Designing an antibody Fv against Trichuris dynein light chain

How does an antibody grip a surface where oily side chains lie right beside charges of both signs? That is the problem posed by this site on dynein light chain from the whipworm Trichuris. Covering its hydrophobic residues brings a binder close to lysine, arginine and acidic groups, which are costly to take out of water unless they find a partner.

The target sequence, possibly a single domain of the protein, is MPKEAFIKIVDMPENMRQRAVDLAKEALEKFEVEREMASYLKKGFEQTFGPTWHCIVGRQFSSYVTHENGSYIYFYLGKEAWLLFKSA

The starting Fv has these heavy and light variable domains: VH: QVQLVQSGPEVKKPGASVKVSCKASGYTFDDYAISWVRQAPGQGLEWLGWIFEEVDDTNYAQKFQGRVTMTTDTSTSTASMELRSLRSDDTAVYYCARGGLWLDVSDADDDGEGIRPWGQGTLVTVSS VL: DIQMTQSPVSLSASVGDRVTITCRASQSINDLLNWYQQKPGRAPKLLIYYASRLATGGPSRFSGRGSETEFSLTISSLQPEDFATYYCQQLKTDPYTFGQGTKLEIK

Predicted complex (target, then binder):
């Protein structure tokens, strides 16, 4: 298990950044399938901060999304790329 | 103990290339990105880019796109930065540093490894 | 590019003084700002990250505050080893620009 996340792009308050990384670490421990990791992060995030969040987990991907201010993070953890954002 | 040791000073002519190396020790090399920053004499700091070998991702500052190449050699725990088509305004001290930008929330939670170590710097002088 | 403007450019102060250095961003960078200390002939050293978090091992007399466009670094009781140049850096948008620096000289 890698000890730290590498945050590549972020527009997100500190408490949300911390929660996203913590949930991703939990997902890596619990699941081997990336879709289940994405579901875990999305659902855990929504439980804490309310709907509606979207999550993509994979090794490498491009994205172009519209997100609400303060609700976007893209980071590397466990050789995976993790994208989490809110869009109304 | 984490250390980054850089190659020695270089003197180059305009139009040439330079390669600065940065040898890491005291940690798992592949687990961290390496950033590069430079400082012209008597001036402020300027970010050049980072490389993160584990995820096969590299990010160069737009100003240097096309002139810079960053690489790593995991077998020697060494990062390298090559700057091509040198100009006199490329004269600077070039630094490597462990980590990407300081956006790693895990360092905030892990009391043991919160410091971003830097190399000692490599002076590159470009003169005709 | 986001411009980072520091003030003052240089400052003289006595041991024991309270010193505040400011950094202004040309647009909002949230809390994505680092402060570095650089002593002559040495590499920069991370001092504050995320605008207000003291780097591990940093002296508690250093503190950071601010968000959006206005940020400050305060030294509560200046020590002789604090003679250095201080830089802020924004981490919101590439290029991750630095301020021009504030040189702190001890009288």
């Amino acid at each position: 298990m890698p000890k730290e996340a590498f945050i590549k792009i972020v527009d997100m308050p500190e408490n949300m950044r911390q929660r996203a990384v913590d949930l991703a670490k939990e997902a890596l421990e619990k699941f081997e399938v990336e879709r289940e990791m994405a579901s875990y992060l999305k659902k855990g995030f929504e439980q804490t901060f309310g709907p509606t969040w979207h999550c993509i987990v994979g090794r490498q991907f491009s994205s172009y999304v519209t997100h609400e201010n303060g609700s976007y993070i893209y980071f590397y953890l466990g050789k995976e790329a993790w994208l989490l954002f809110k869009s109304a | 103990q984490v250390q980054l040791v850089q190659s020695g000073p270089e003197v180059k002519k305009p139009g040439a290339s330079v390669k600065v190396s940065c040898k890491a020790s005291g940690y798992t090399f592949d687990d961290y990105a390496i950033s590069w920053v430079r400082q012209a004499p008597g001036q402020g700091l300027e970010w050049l880019g980072w490389i993160f070998e584990e995820v096969d991702d590299t990010n160069y500052a737009q100003k240097f796109q096309g002139r810079v190449t960053m690489t790593t050699d995991t077998s020697t725990s060494t990062a390298s930065m090559e700057l091509r088509s040198l100009r006199s305004d490329d004269t600077a001290v070039y630094y490597c540093a462990r980590g990407g930008l300081w956006l790693d929330v895990s360092d905030a939670d892990d009391d043991g490894e919160g410091i971003r170590p830097w190399g000692q710097g490599t002076l590159v002088t470009v003169s005709s | 590019d986001i411009q980072m403007t520091q003030s003052p450019v240089s400052l003289s102060a006595s041991v024991g003084d309270r010193v505040t250095i400011t950094c202004r961003a040309s647009q909002s960078i949230n809390d994505l700002l680092n402060w570095y200390q650089q002593k002559p002939g040495r590499a920069p050293k991370l001092l504050i990250y995320y605008a207000s978090r003291l780097a591990t091992g940093g002296p508690s007399r250093f503190s950071g505050r601010g968000s959006e466009t206005e940020f400050s670094l305060t030294i509560s009781s200046l020590q002789p080893e604090d003679f250095a140049t201080y830089y802020c850096q924004q981490l919101k948008t590439d290029p991750y620009t630095f301020g021009q620096g504030t040189k702190l000289e001890i009288k």

All structures here are computed, and each verdict reflects a predicted interface rather than a measured affinity. The prefixes H: and L: mark the binder's heavy and light chains, and residues without a prefix belong to the target. Numbering runs sequentially along each chain, not by an antibody scheme.

At the start, H:A33, H:W50 and H:F52 gather around F6 on a target strand, with H:F52, H:V55 and H:D57 against Y76. H:L103, in CDR-H3, rests on I7. The light chain meets V10 and the helix bearing E14 and R17. Each mutant is made from the working design, the best so far, and compared with it.

What happens when H:D57W is combined with H:L103R? The mutant ranks far worse, and no reliable pose emerges. In the working design, H:D57 of CDR-H2 forms a salt bridge with K8 and a hydrogen bond to Y76. Tryptophan cannot replace that charge, while arginine puts a charge where leucine lay against the hydrophobic I7. Either could be responsible.

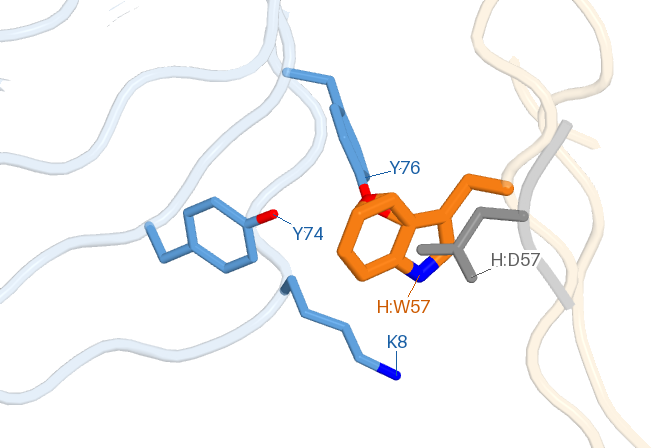
H:D57W is shown near K8, Y74 and Y76, with the old side chain gray, the new one orange and target residues blue, as in the other close-ups. Only one of the repeated predictions is pictured each time, with dashes for its possible hydrogen bonds; the discussion ignores those that don't recur across predictions.

How does the light chain respond to L:L32R and L:Y50F? The modelled interface deteriorates. L:R32 still lies against V10, and L:F50 keeps R17 while adding I7. The pose shifts, however: H:D30 and H:E54 gain salt bridges with K79 and R59, and H:F52 leaves F6. Losing that aromatic contact may outweigh the new pairs.

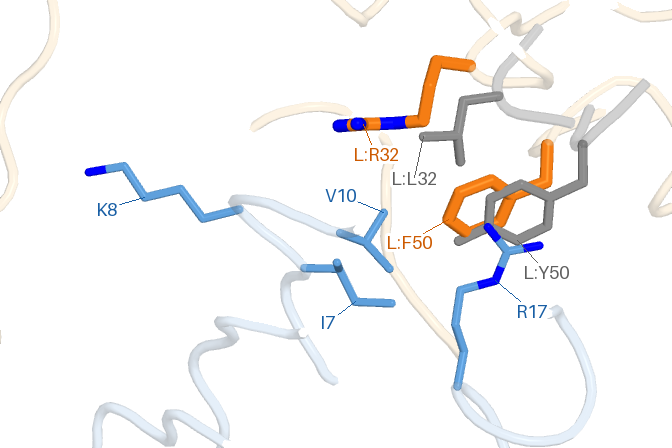
L:Y50F and L:L32R appear with I7, K8, V10 and R17.

What comes of H:V55F, H:G100D and L:Y50H together? The ranking is essentially unchanged, and the working design stays. The larger ring at H:55 extends from Y76 to K79 and E80, and salt bridges appear from H:D31 to K79 and H:E54 to R59. Meanwhile H:D100 lacks even the glycine's faint touch on F6, and L:H50 only grazes R17. Gains and losses may cancel.

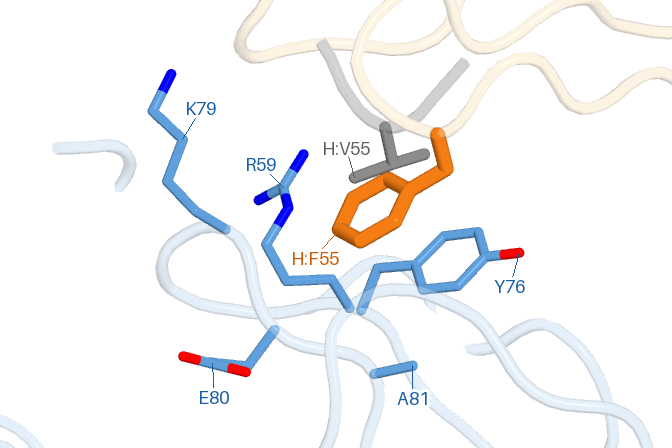
H:V55F is drawn beside R59, Y76, K79, E80 and A81.

What is the effect of H:D104N with L:L32A? This mutant is far inferior by the score, with no dependable placement on the target. Asparagine removes a negative charge that sat close to E4, which looks favorable on paper. Alanine, though, cuts away most of the leucine that covered V10. Lost hydrophobic packing is a plausible cause, but the pair does not isolate it.

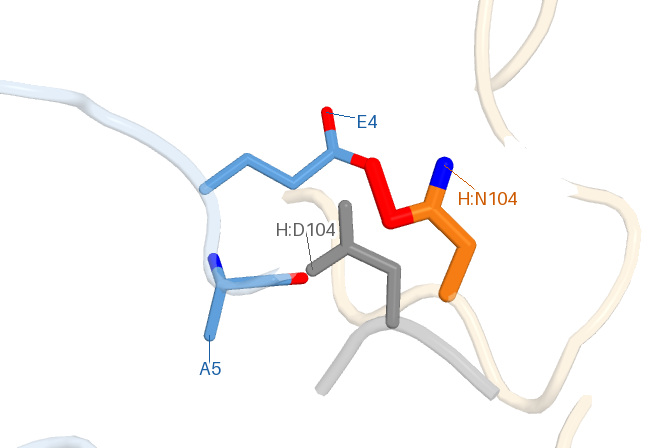
H:D104N is seen next to E4 and A5.

How do H:V55L and L:K92F fare? The combination is predicted to be harmful. H:L55 keeps Y76 and spreads to R59, K79 and E80, while H:E54 pairs with R59 and H:D56 hydrogen bonds to Q60. In CDR-L3, the lysine only brushed V10, and phenylalanine finds no lasting partner. H:F52 again loses F6, suggesting that contacts at the rim are a poor trade for this one.

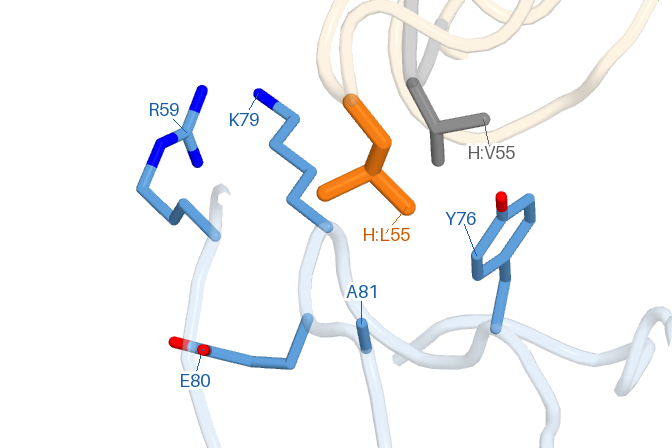
H:V55L is shown among R59, Y76, K79, E80 and A81.

And H:F52Y, H:V55M and H:L103W? Together they are predicted to be harmless, though not helpful, so none is kept. Tyrosine preserves the ring against F6 and Y76. Methionine reaches beyond Y76 to R59 and the stretch from K79 to A81, and salt bridges form with K79 and R59. Tryptophan merely skims A5 and I7, where leucine had packed on I7. A wider footprint around H:55 again brings no net gain.

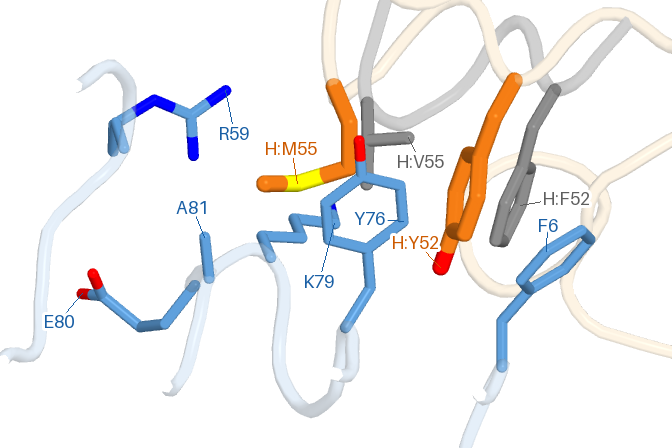
H:V55M and H:F52Y are drawn with F6, R59, Y76 and K79 through A81.

What do H:Y32D and H:V105W do? The modelled interface holds about level. The CDR-H1 tyrosine's contact with E4 gives way to a slight touch of aspartate on F6, and neither residue at H:105 engages the target steadily. L:Y96 gains a hydrogen bond to the K8 backbone. The tyrosine seems dispensable in this setting, and the working design stands.

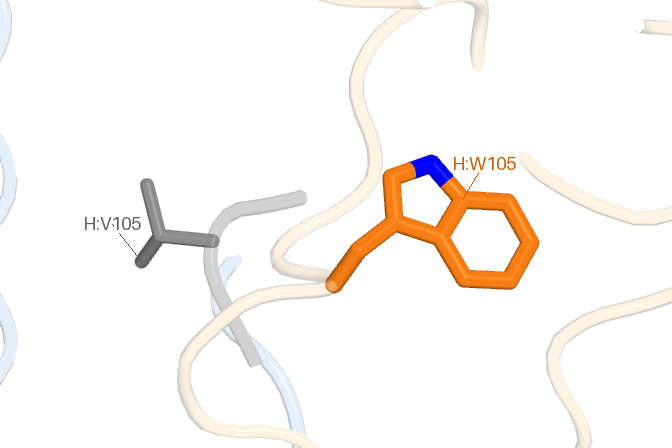
H:V105W is shown with the old binder overlaid on the new pose, and no target residue lies near enough to draw.

Where do H:V55I and H:L103F lead? To a much worse rank, without a trustworthy pose. The original residues lie on Y76 and I7, and both replacements remain hydrophobic. Size alone is a poor explanation, since these positions took methionine and tryptophan together without penalty. The contacts leave this result unexplained.

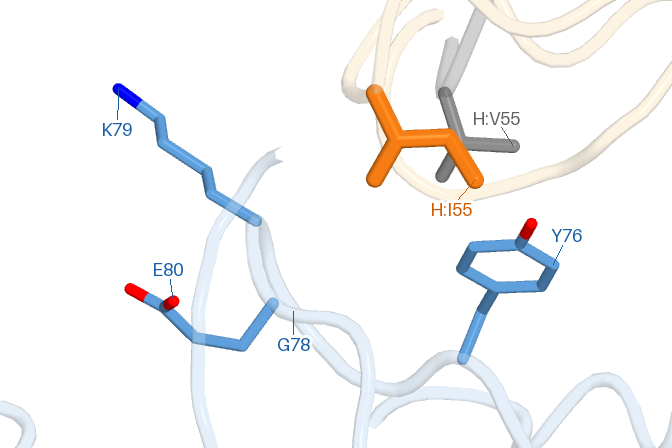
H:V55I appears near Y76, G78, K79 and E80.

What about H:F52I with H:G100A? The modelled interface deteriorates sharply, and the Fv has no convincing position. Isoleucine removes the flat ring that spans F6 and Y76, a ring that tyrosine had preserved. Alanine adds a methyl where glycine grazes F6. Since H:100 accepted the larger aspartate in another mutant, the missing ring is the likelier cause.

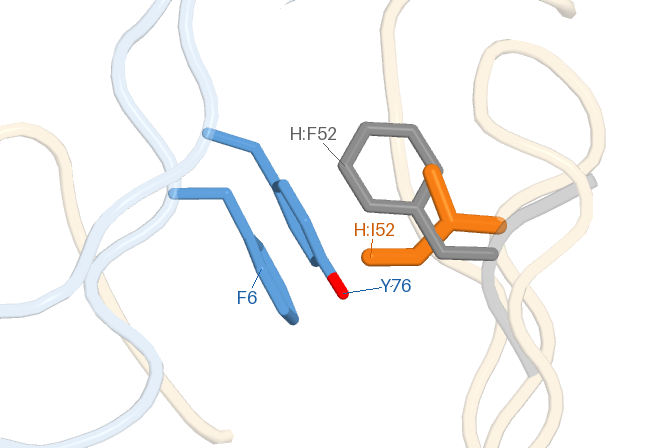
H:F52I is shown against F6 and Y76.

How does H:D57I perform alongside L:D31W? It ranks far below the working design, and the pose is uncertain. Each replacement removes an aspartate from a salt bridge, H:D57 with K8 and L:D31 with R17. The latter also sits near the like-charged E14, but any relief there is apparently too small to make up for the losses.

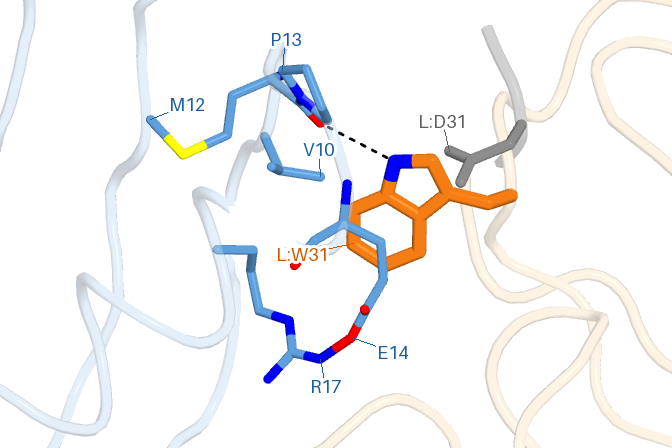
L:D31W is drawn with V10, M12, P13, E14 and R17.

What follows from H:E54Q and H:W102Y? The modelled interface improves, and this mutant becomes the working design. Glutamine lies against K79 as glutamate did. In CDR-H3, the tryptophan had no stable contact, whereas tyrosine settles on I7 and V10. The pose shifts, L:N30 gains a hydrogen bond to D11, and H:Y32 no longer packs against E4. The smaller ring may fit the hydrophobic strand more easily, though the replacements share the credit.

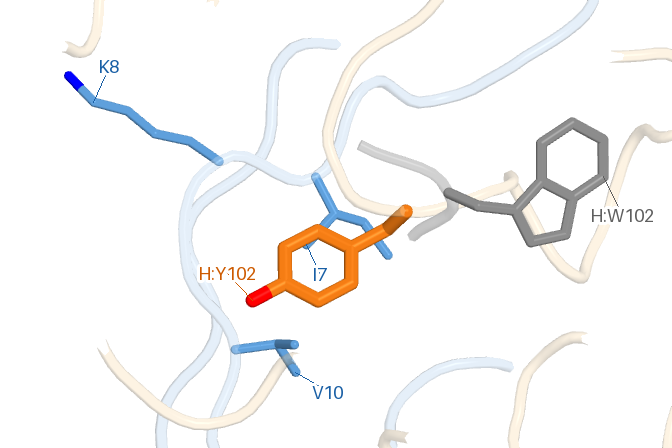
H:W102Y appears beside I7, K8 and V10.

What happens to CDR-H3 with H:L101N, H:L103V and H:V105N? The mutant is superior by the score, and all three are carried forward. In the preceding pose, neither leucine held the target steadily. Now H:N101 and H:V103 form backbone-to-backbone hydrogen bonds with I7 and A5, respectively, much as neighboring strands do in a sheet. Both lie against I7, and the valine also meets A5 and the helix residues Q18 and V21. H:105 trades a faint contact with Q18 for one with E4.

As the pose shifts, H:Y102 moves from I7 and V10 to E4, A5 and F6, and H:W50 leaves K8. Valine favors extended backbones, so the gain plausibly comes from a loop better able to pair with the target's strand.

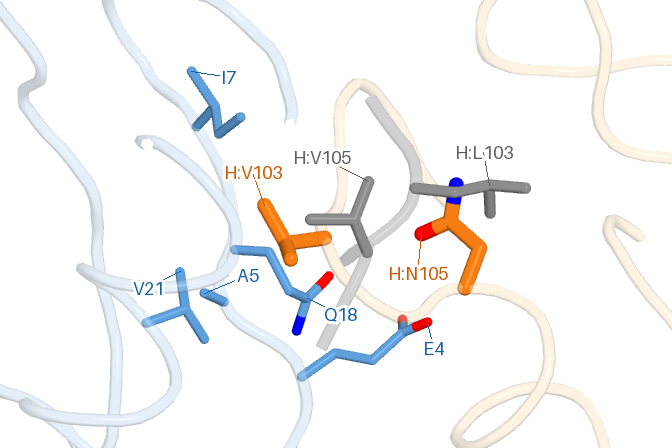
H:L103V and H:V105N are shown near E4, A5, I7, Q18 and V21, with the old binder overlaid on the new pose.

How does the working design take H:D57V and H:Y102N? The pair is predicted to be very harmful. Valine still touches Y76 but loses the hydrogen bond to it and the salt bridge with K8. Asparagine only skims E4, A5 and F6, which the tyrosine covered, and a new hydrogen bond from H:Y32 to E4 does not compensate. Every replacement of H:D57 so far accompanies a large drop, though always with another change.

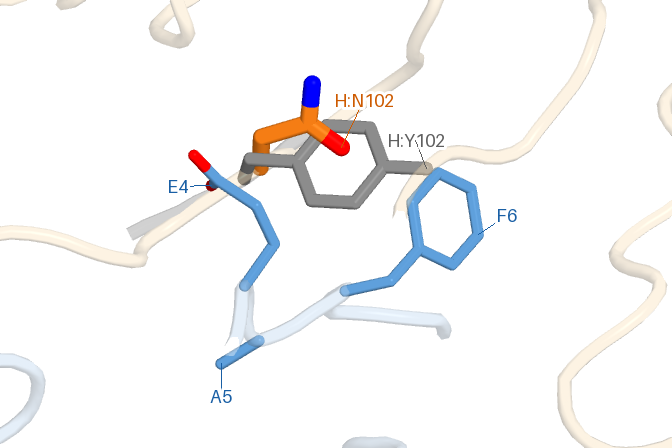
H:Y102N is drawn next to E4, A5 and F6.

What results from H:D31H and L:Y50R? The mutant ranks worse. H:31 has no firm contact before or after. In CDR-L2, the tyrosine lightly touched I7, E14 and R17; arginine forms a salt bridge with E14 but also approaches the positive R17. H:Q54 loses K79, and H:Y102 loses E4. Repulsion and lost packing may outweigh the new pair.

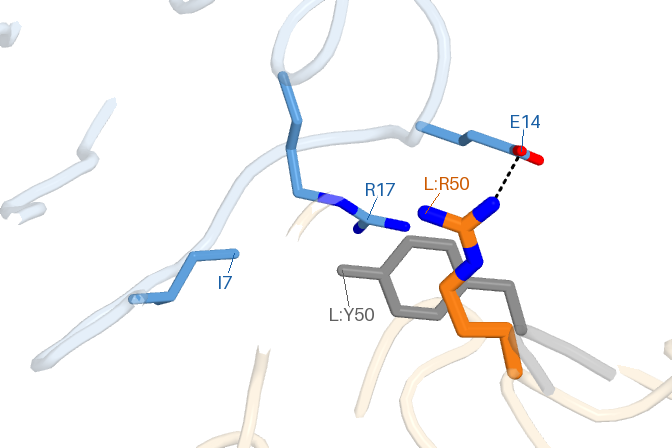
L:Y50R is seen with I7, E14 and R17.

What do H:Y32S and L:D31G bring? An interface that is inferior by the score. Serine grazes E4 much as tyrosine did, while glycine gives up the salt bridge with R17 along with the repulsion from E14. H:V103 loses Q18, and L:K92 loses a salt bridge with D11. New contacts from H:R116 to E4, H:W50 to K8 and L:N30 to R17 do not offset this. As with the tryptophan mutant, L:D31 appears worth keeping despite its acidic neighbor.

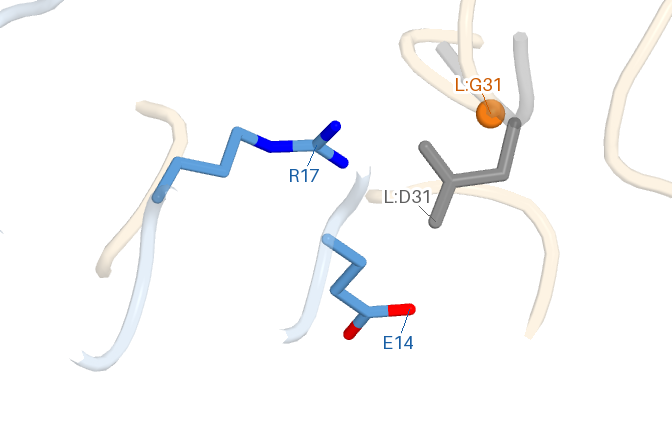
L:D31G is shown near E14 and R17.

And what of H:D104P with L:N30Y? The modelled interface improves greatly, and both enter the working design. The aspartate only brushed E4 and Q18; proline removes its charge and accepts a hydrogen bond from Q18 through its backbone. In CDR-L1, asparagine hardly reached D11 and M12, whereas tyrosine hydrogen bonds to D11 and lies along D11, M12 and P13. H:N105 gains a hydrogen bond to K25, and L:D31 packs against E14. Proline may steady the loop while the ring covers more surface, but their shares cannot be separated.

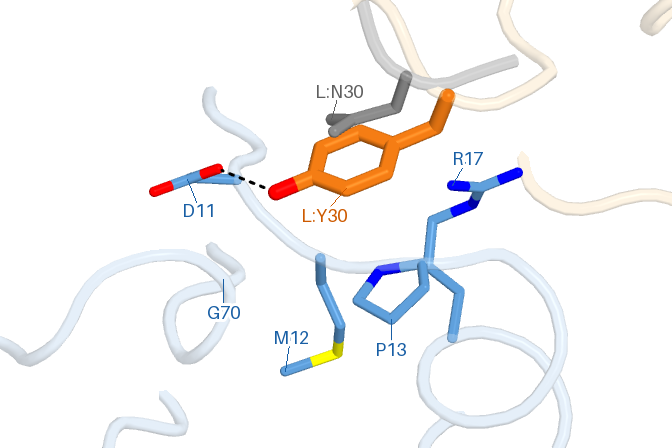
L:N30Y is drawn with D11, M12, P13, R17 and G70.

The best design overall carries H:E54Q, H:L101N, H:W102Y, H:L103V, H:D104P, H:V105N and L:N30Y. It ranks far better than the start and has a confidently predicted interface.

Its sequence is VH: QVQLVQSGPEVKKPGASVKVSCKASGYTFDDYAISWVRQAPGQGLEWLGWIFEQVDDTNYAQKFQGRVTMTTDTSTSTASMELRSLRSDDTAVYYCARGGNYVPNSDADDDGEGIRPWGQGTLVTVSS VL: DIQMTQSPVSLSASVGDRVTITCRASQSIYDLLNWYQQKPGRAPKLLIYYASRLATGGPSRFSGRGSETEFSLTISSLQPEDFATYYCQQLKTDPYTFGQGTKLEIK

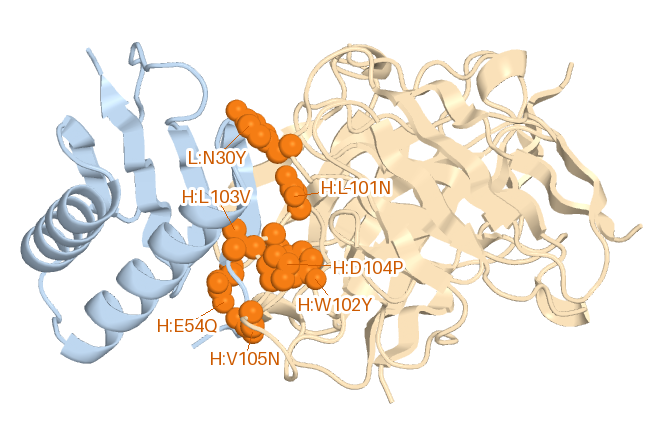
The whole final complex shows the target in pale blue, the binder in pale orange and the side chains that differ from the start as orange spheres.

What, then, does this target want from a binder? The predictions favor a CDR-H3 that pairs its backbone with A5 and I7, with asparagine at H:101, tyrosine at H:102, a compact valine at H:103 between strand and helix, and proline and asparagine at H:104 and H:105 toward Q18 and K25. They favor an aromatic ring at H:52 against F6 and Y76, supported by H:A33, H:W50 and H:V55, and a tyrosine at L:30 along D11 to P13. Around these sit matched charges: H:D57 with K8, L:D31 with R17, L:R53 with E14 and L:K92 with D11.

The same predictions argue against removing those aspartates, giving up the contact with F6, replacing L:L32 with alanine or arginine, or putting a positive charge at L:50 near R17. Extra bulk at H:55 and added salt bridges to R59 and K79 bring no computed advantage. Because every mutant combines replacements, each preference for a single position remains an inference.